# Fitting a nanobody to the surface of a BrnT family toxin

A protein surface that mixes oily side chains, charges and exposed backbone poses an awkward chemical problem. Covering the oily parts is favorable, but every polar group buried along the way gives up water and needs a new partner. Our target, a BrnT family toxin from Erwiniaceae, offers such a site, built mostly from strands with some loop and helix.

The target sequence: MPLLYLHHGYTYEWDSKKAQHNLDKHKISFELACEVFDDPNILSTRDLSEIYGEERWQHLGEIKGCVVLLVVSTDRNDNIRIISARKALPKEIGRYRQW

The starting binder, a 123-residue nanobody: QVQLVESGGGLVQAGGSLRLSCAASGFTGSIEKMGWYRQAPGKEREFVAAILSIGGITYYADSVKGRFTISRDNAKNTVYLQMNSLKPEDTAVYYCAVRAQEEGGPPFIVLYWGQGTQVTVSS

Here is the predicted structure of the unmutated complex.
């Protein structure tokens, strides 16, 4: 059963074990990852790996005014399901700032 | 051929309302974001509102928050801007903008613009 998280009027969800694994590995909580969607300059691209039977999106967004994250998500029943989150690599930051 | 068809502009008294529509067609890839910009005479084009395809998340310029509402009809690829409590300062040409990922290529994002629709708010 996914954890539901309300942030600025939108509902997010995730598997709590995956969230803990992501926090251990990347030091990014999924609560923090949701803040990329507060960024009006967010850059979202569709991930063609959607062969797993659901559409996936990669989001590049700035949080706290200083850090660009890469967040992977999918849609679930009007919720945004967070799959992974990490700091963006320099090439990804360049792509984000180009827009 | 990508087309953005805007409608709904016009002349309205201050305090009034207008609803803009933009129908998008001819895209071969995924639409990432749809939105509205505006340009008043002698000024640069400025952001008004946008709606993200994923999650339907909306963004607004501070000058329009609480007065304007953006929405999308996913089945029609149409974005709407409901403009309430209009002020003379809202007078501008309003442009529909669509950001889309083209099919058949790597992550190549293209920004498409509509022709613009005039909104005039009289005092």
């Amino acid at each position: 059963m996914p954890l539901l998280y309300l942030h600025h009027g939108y509902t997010y969800e995730w598997d709590s074990k995956k969230a803990q694994h992501n926090l251990d590995k990347h030091k990014i909580s999924f609560e923090l990852a949701c803040e990329v969607f507060d960024d009006p300059n967010i850059l979202s691209t569709r991930d063609l790996s959607e062969i797993y039977g659901e559409e996936r999106w990669q989001h590049l967004g700035e949080i706290k005014g200083c850090v660009v994250l890469l967040v992977v998500s999918t849609d679930r029943n009007d919720n945004i399901r967070i799959i992974s989150a990490r700091k963006a690599l320099p090439k990804e930051i360049g792509r984000y700032r180009q827009w | 051929q990508v087309q953005l068809v805007e409608s709904g502009g016009g002349l309205v008294q201050a305090g009034g309302s207008l609803r803009l529509s933009c129908a998008a067609s001819g895209f071969t890839g995924s639409i990432e974001k749809m939105g509205w910009y505006r340009q008043a005479p002698g000024k640069e084009r400025e952001f008004v509102a946008a709606i993200l395809s994923i999650g339907g998340i909306t963004y607004y310029a501070d000058s329009v928050k609480g007065r304007f509402t953006i929405s999308r009809d996913n089945a029609k690829n149409t974005v709407y801007l409901q403009m309430n409590s209009l002020k003379p300062e809202d007078t501008a040409v309003y442009y529909c903008a669509v950001r889309a990922q083209e099919e058949g290529g790597p992550p190549f994002i293209v920004l498409y613009w509509g022709q613009g629709t005039q909104v005039t708010v009289s005092s």

Each candidate makes one replacement in the working design, meaning the best binder so far. All structures here are computer models, and the effects on binding are predicted from them, not measured. Residues are numbered sequentially along each chain, not by an antibody scheme, and CDR1, CDR2 and CDR3 are the nanobody's binding loops.

## Ile57 to Tyr

The binder's Ile57, in CDR2, rests against the target's Tyr10, Phe37 and Ile80. Is replacing it with Tyr bad news for binding?

Yes, the prediction is much worse, and the candidate has no reliable modelled position on the target. A long phenol side chain probably cannot fit a hydrophobic patch that suits compact Ile. Ile57 stays.

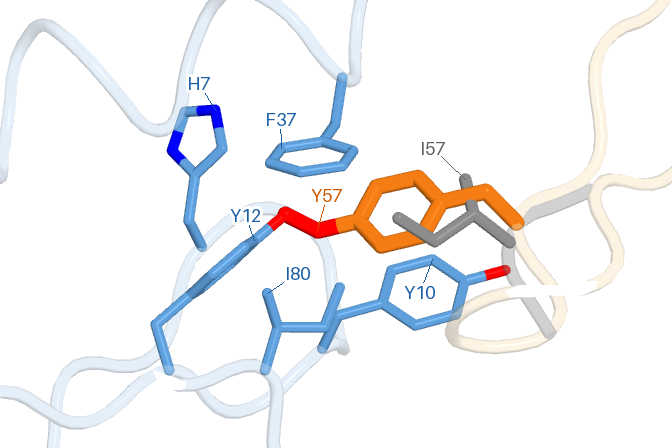
Ile57 to Tyr, with the old side chain in gray, the new one in orange, and target residues including Tyr10, Phe37 and Ile80 in blue. Each close-up shows one of several predicted models, with close polar atoms joined by dashes; some don't hold up in repeat predictions, and the text doesn't count them.

## Glu32 to Asp

In CDR1, Glu32 lies against the target's Ser44 and hydrogen bonds to its backbone. Is shortening it to Asp likely to gain or lose affinity?

Likely neither: predicted affinity holds about level. Asp keeps the Ser44 interactions, and elsewhere the binder's Arg99 picks up contact with the target's Leu43. A carboxylate seems to serve at either length. With no clear gain, the working design retains Glu32.

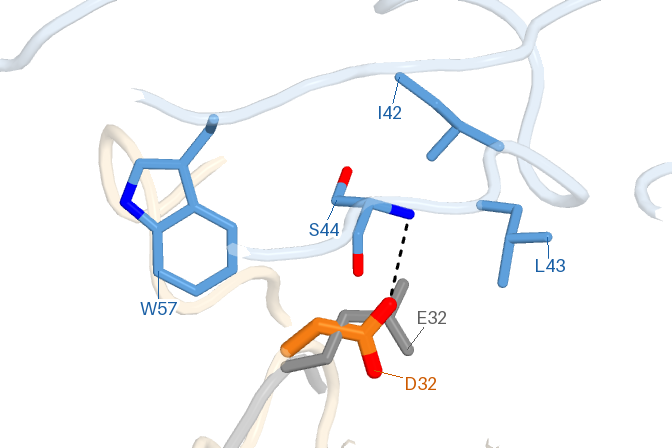
Glu32 to Asp beside the target's Ile42, Leu43, Ser44 and Trp57.

## Tyr59 to Met

Tyr59 in CDR2 hydrogen bonds to the target's backbone at Phe37 and lies against Phe37, Asp39 and Pro40. Is a change to Met enhancing, neutral or detrimental?

Strongly detrimental, by prediction, and the way the candidate docks becomes uncertain. Met has neither a flat ring nor a hydroxyl, so it probably gives up both fit and a backbone hydrogen bond. Tyr59 remains.

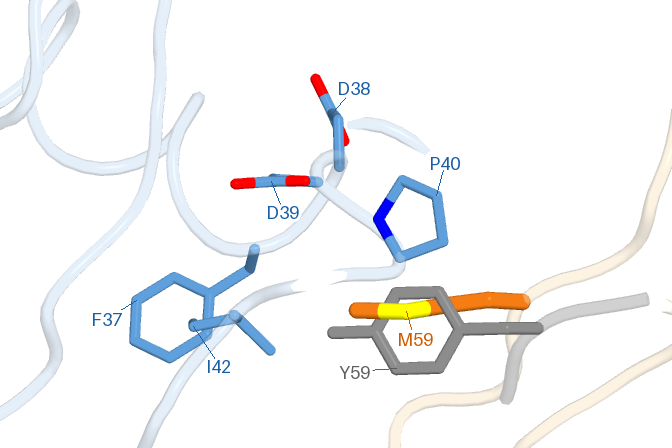
Tyr59 to Met near the target's Phe37, Asp39 and Pro40.

## Lys33 to Trp

Lys33 in CDR1 donates a hydrogen bond to the backbone of the target's Pro40. Does a candidate with Trp here outperform the working design?

No, it is predicted to underperform badly, with no dependable binding arrangement. A rigid indole is probably a poor substitute for a flexible chain that delivers an amine to the backbone. The replacement is dropped.

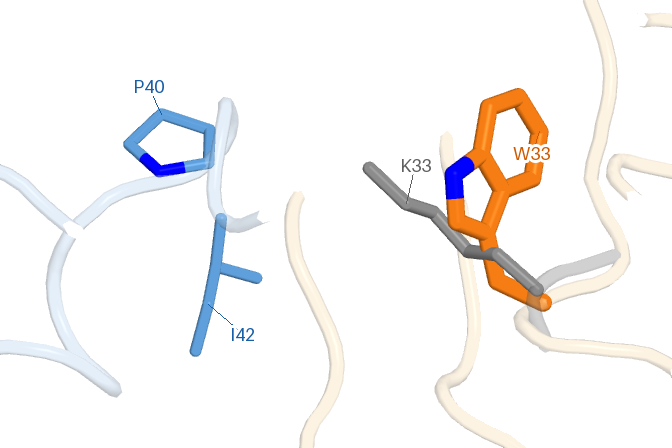
Lys33 to Trp, overlaid on the earlier design's pose, with the target's Pro40 and Ile42.

## Ile109 to Leu

Ile109 in CDR3 sits against the target's Leu43, Thr45 and Trp99. Is swapping it for Leu bad news for binding?

No, it's good news: predicted binding improves, and Leu109 enters the working design. Leu touches the same target residues, so the contacts alone don't explain the gain. These side chains are isomers, and moving the branch one carbon farther from the backbone may let the same bulk settle more comfortably.

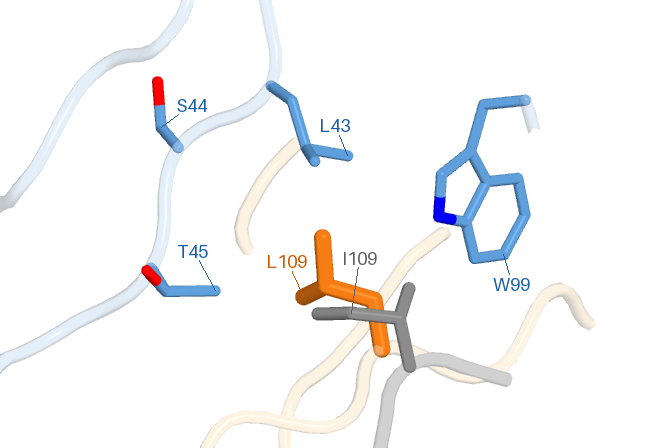
Ile109 to Leu among the target's Leu43, Thr45 and Trp99.

## Tyr59 to Met, with Leu109 in place

In the updated binder, Tyr59 still bonds to the target's Phe37 backbone and contacts Phe37, Asp39 and Pro40. Is Met likely to gain or lose affinity in this setting?

It is expected to lose a great deal. Again the model finds no convincing placement, which suggests that the gain in CDR3 cannot make up for losing Tyr in CDR2. Tyr59 is kept.

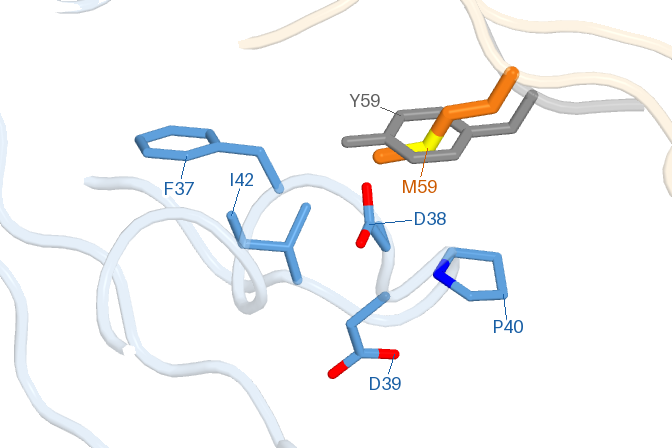
Tyr59 to Met with the target's Phe37, Asp38, Asp39, Pro40 and Ile42.

## Lys33 to Leu

The binder's Lys33 meets the target through its hydrogen bond to the Pro40 backbone. How should we classify a change to Leu: enhancing, neutral or detrimental?

Detrimental, with a large predicted loss and no trustworthy docking geometry. Leu is much smaller than Trp, so bulk alone is an unlikely explanation. Both remove the charged amine, which is the more plausible common cause. Lys33 stays.

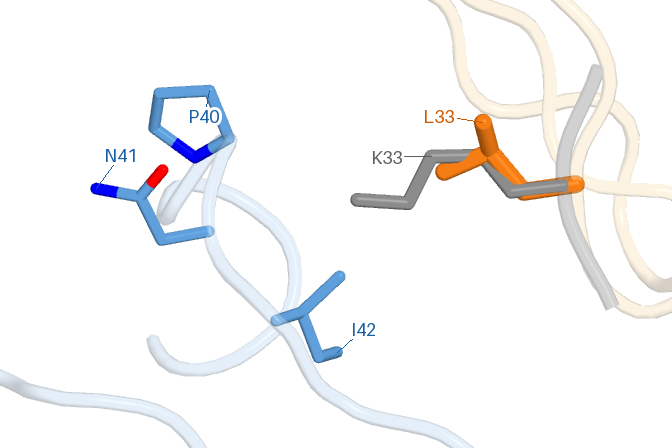
Lys33 to Leu, superimposed on the earlier design's pose, near the target's Pro40, Asn41 and Ile42.

## Tyr59 to Ile

This candidate puts Ile in place of Tyr59, which covers the target's Phe37, Asp39 and Pro40 and bonds to the Phe37 backbone. Does it outperform the working design?

No, its computed binding is far poorer, and its position on the target is unresolved. With both flexible Met and branched Ile falling short, hydrophobicity alone appears insufficient, though neither replacement separates the ring's role from the hydroxyl's. The working design is unchanged.

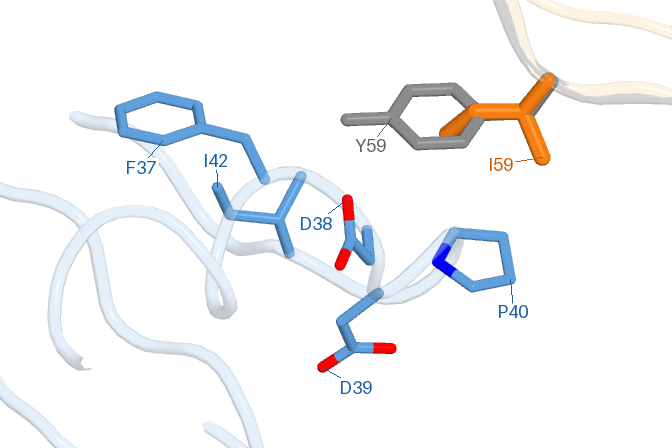
Tyr59 to Ile, laid onto the earlier design's pose, beside the target's Phe37, Asp39 and Pro40.

## Lys33 to Ala

Here the binder's Lys33, partner to the target's Pro40 backbone, becomes Ala. Is that bad news for binding?

Yes, predicted binding falls sharply, and no well-defined complex emerges. Ala is too small to crowd its neighbors, which strengthens the inference that Trp, Leu and Ala all suffer from losing what Lys supplies: an amine on a long tether. Lys33 is retained.

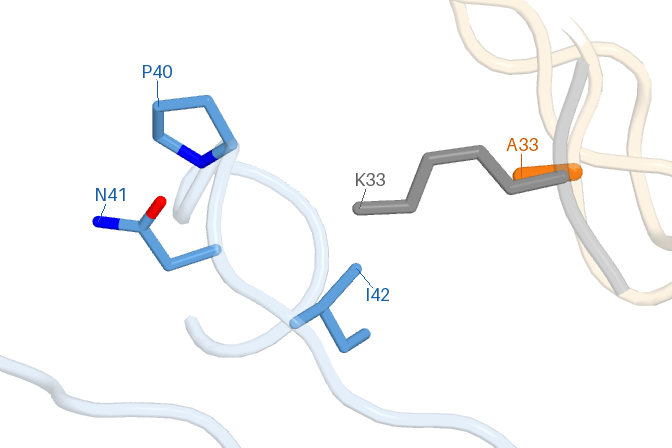
Lys33 to Ala, placed on the earlier design's pose, with the target's Pro40, Asn41 and Ile42.

## Glu32 to Gln

In the working design, Glu32 bonds to the target's Ser44 backbone and touches Ser44 and Trp57. Is Gln likely to gain or lose affinity?

It is predicted to lose heavily, and the model cannot place it with any certainty. Gln keeps the length of Glu without the charge, whereas the tolerated Asp keeps the charge without the length. Together they point to the carboxylate, a strong hydrogen bond acceptor, as the feature that matters. Glu32 stays.

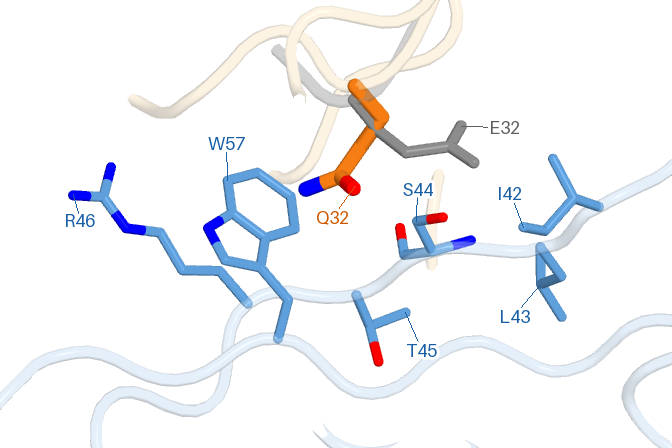
Glu32 to Gln near the target's Ser44, Arg46 and Trp57.

## Gly105 to Tyr

Gly105 in CDR3 makes no consistent contact with the target. Is replacing it with Tyr enhancing, neutral or detrimental?

Enhancing, according to the prediction, so Tyr105 joins Leu109 in the working design. Tyr makes no lasting target contact either, leaving the gain unexplained by contacts. Because Gly allows unusual backbone freedom, one possibility is that Tyr steadies the loop in a useful shape.

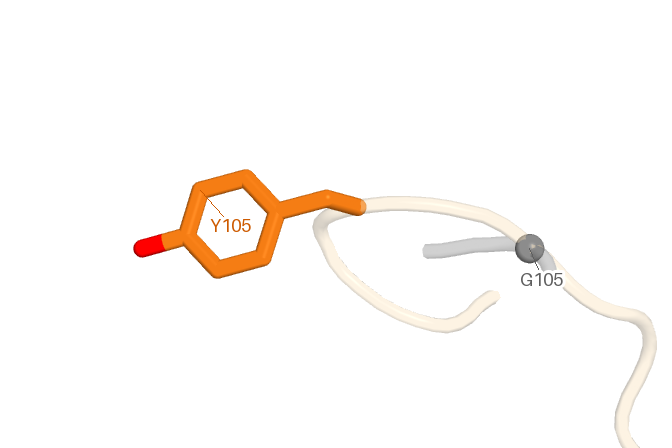
Gly105 to Tyr, with the old binder laid onto the new pose and no target residue close enough to draw.

## Leu109 to Phe

The binder's Leu109 nestles among the target's Leu43, Thr45 and Trp99. Does a candidate with Phe here outperform the working design?

No, it underperforms in the prediction. Phe reaches the same residues, but the binder's Ser30 loses its hydrogen bond to the target's Arg46, and the binder's Leu111 loses contact with Trp99. The larger ring may fit only by shifting the nanobody, at a cost elsewhere in the interface. Leu109 remains.

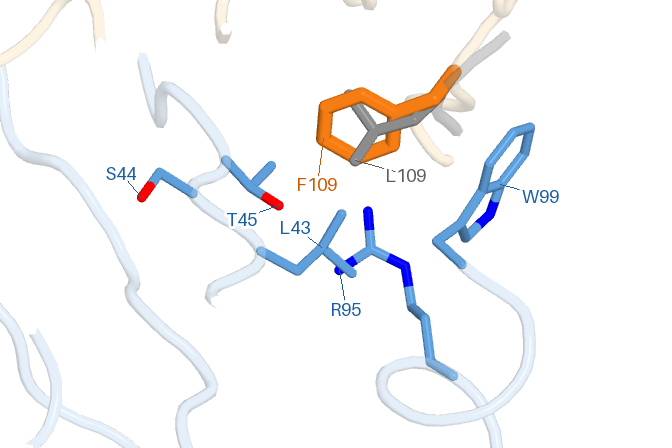
Leu109 to Phe among the target's Leu43, Thr45, Arg95 and Trp99.

## Ser30 to Lys

Ser30 in CDR1 touches the target's Arg46 and hydrogen bonds to it. Is a change to Lys bad news for binding?

Yes, modelled binding weakens. Lys lies against the target's Arg46 and Trp57, but the hydrogen bond is gone and its positive charge sits near that of Arg46. Repulsion and the missing bond probably outweigh the added contact, so Ser30 is kept.

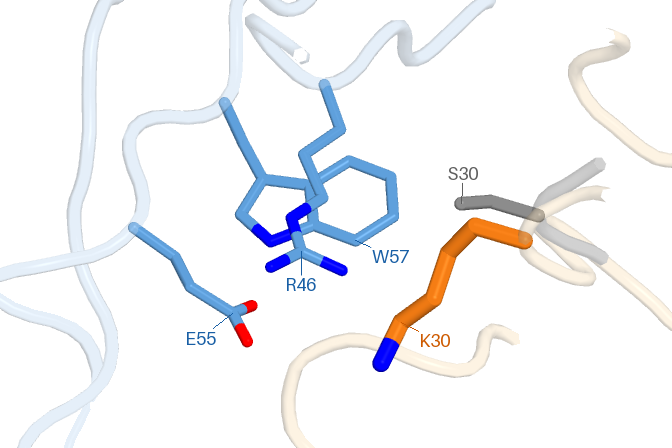
Ser30 to Lys beside the target's Arg46, Glu55 and Trp57.

## Leu111 to Ser

Leu111 in CDR3 leans on the target's Trp99. Is Ser here likely to gain or lose affinity?

It is expected to lose affinity. Ser has no persistent contact with the target, presumably because it is too short and polar to cover the indole ring as Leu does. Leu111 stays.

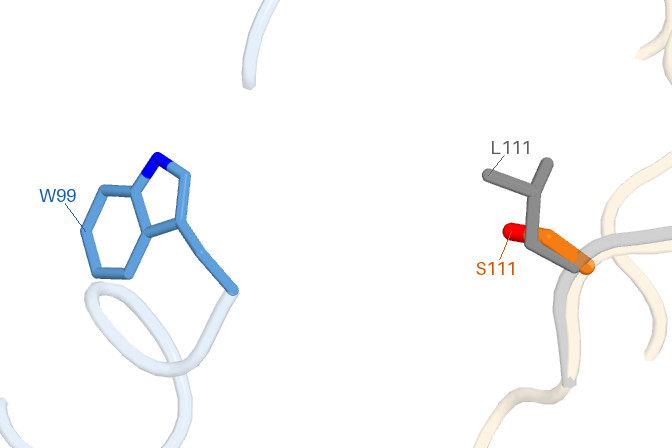
Leu111 to Ser next to the target's Trp99.

## Lys33 to Trp, with Tyr105 and Leu109 in place

With both CDR3 replacements present, the binder's Lys33 still bonds to the target's Pro40 backbone. Is Trp now enhancing, neutral or detrimental?

Detrimental, again by a wide predicted margin and without a credible docked structure. The changes in CDR3 do not appear to relieve the need for an amine here. The working design keeps Lys33.

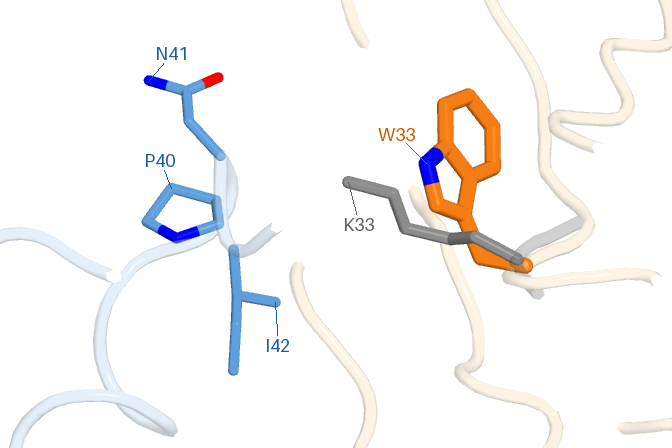
Lys33 to Trp, overlaid on the earlier design's pose, near the target's Pro40, Asn41 and Ile42.

## Arg99 to Lys

The binder's Arg99, in CDR3, hydrogen bonds to the backbone of the target's Ile42 and rests on the target's Trp99. Does a candidate with Lys here outperform the working design?

No, it is predicted to fall far behind. Lys loses the backbone bond and only grazes Trp99. Since the charge is unchanged, the likely difference is Arg's longer reach and flat guanidinium group, which suits both hydrogen bonding and contact with a ring. Arg99 remains.

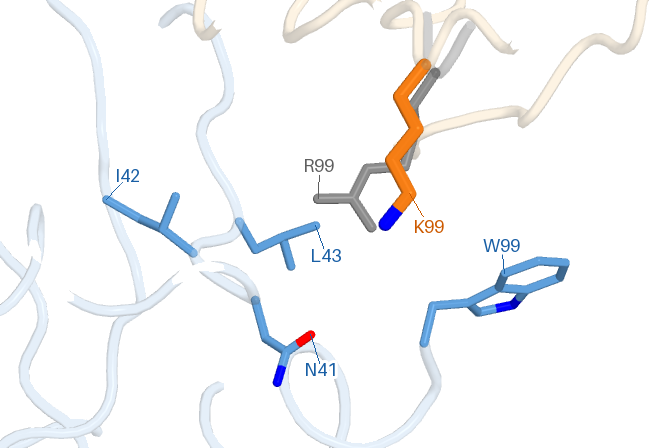
Arg99 to Lys with the target's Asn41, Ile42, Leu43 and Trp99.

## Leu109 to Val

This candidate puts Val in place of Leu109, the binder's contact with the target's Leu43, Thr45 and Trp99. Is that bad news for binding?

Yes, the predicted loss is large. Val still meets Leu43 and Trp99 but no longer reaches Thr45. The position seems sensitive to both size and shape: Val is too short, Phe too bulky, and Ile less well shaped than Leu. Leu109 is retained.

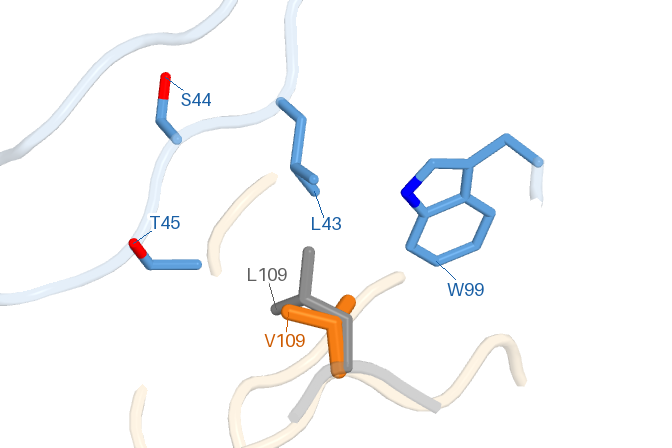
Leu109 to Val beside the target's Leu43, Ser44, Thr45 and Trp99.

## Ile31 to Phe

Ile31 in CDR1 just brushes the target's Trp57. Is Phe likely to gain or lose affinity?

It is predicted to lose affinity. Phe makes similarly faint contact with Trp57, so the contacts offer no explanation. The ring might disturb the loop that positions the binder's Ser30, Glu32 and Lys33. Ile31 stays.

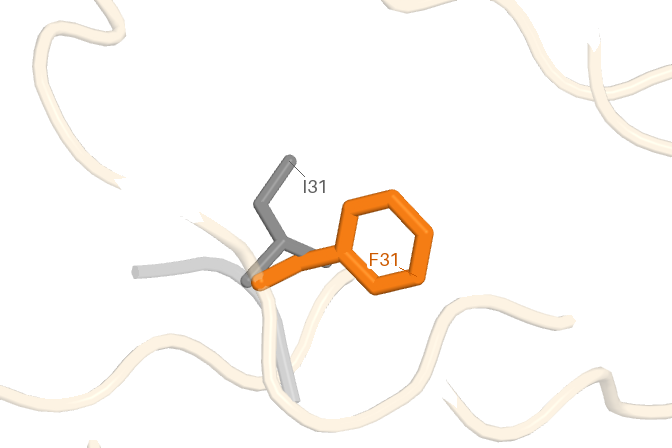
Ile31 to Phe, with no target residue near enough to be shown.

## The resulting design

The best design overall carries Ile109 to Leu and Gly105 to Tyr. Its predicted binding is far better than that of the starting nanobody, and its interface is modelled with confidence.

Its sequence: QVQLVESGGGLVQAGGSLRLSCAASGFTGSIEKMGWYRQAPGKEREFVAAILSIGGITYYADSVKGRFTISRDNAKNTVYLQMNSLKPEDTAVYYCAVRAQEEGYPPFLVLYWGQGTQVTVSS

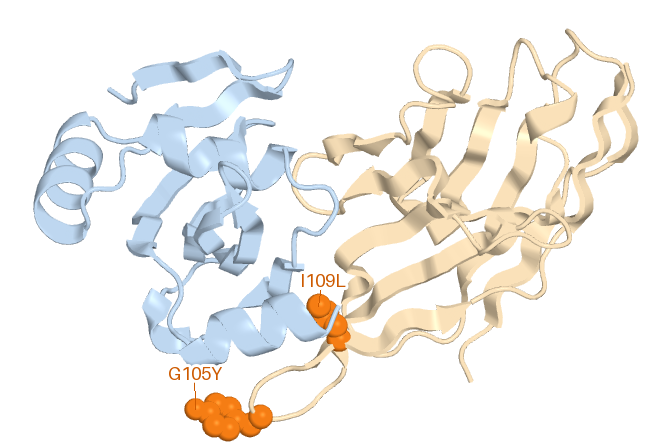
The whole final complex, with the target in pale blue, the binder in pale orange, and the changed side chains, Tyr105 and Leu109, as orange spheres.

## What this target wants from a binder

The predictions favor well-placed polar groups along the target's exposed backbone. The binder's Tyr59, Lys33, Arg99 and Glu32 bond to it at Phe37, Pro40, Ile42 and Ser44, respectively. They appear to need a phenol, a long-reaching amine, a guanidinium and a carboxylate, in that order, with Asp an acceptable alternative to Glu32.

They also favor closely fitted hydrophobic side chains: Leu109 against the target's Leu43, Thr45 and Trp99, Leu111 on Trp99, and Ile57 against Tyr10, Phe37 and Ile80. Elsewhere on the binder, small, polar Ser suits position 30, and Tyr is preferred to Gly at 105 despite making no regular target contact. The binder's Leu52, Ile54, Thr58 and Gln101 also line the interface, but their preferences are untested.

The predictions argue against removing the backbone-binding groups, even by swaps as mild as Glu to Gln or Arg to Lys. They also discourage a positive charge beside the target's Arg46, aromatic bulk at binder positions 31, 57 and 109, and shorter side chains at 109 and 111. The favored approach is to preserve the hydrogen bonds and refine the shape of CDR3 around them.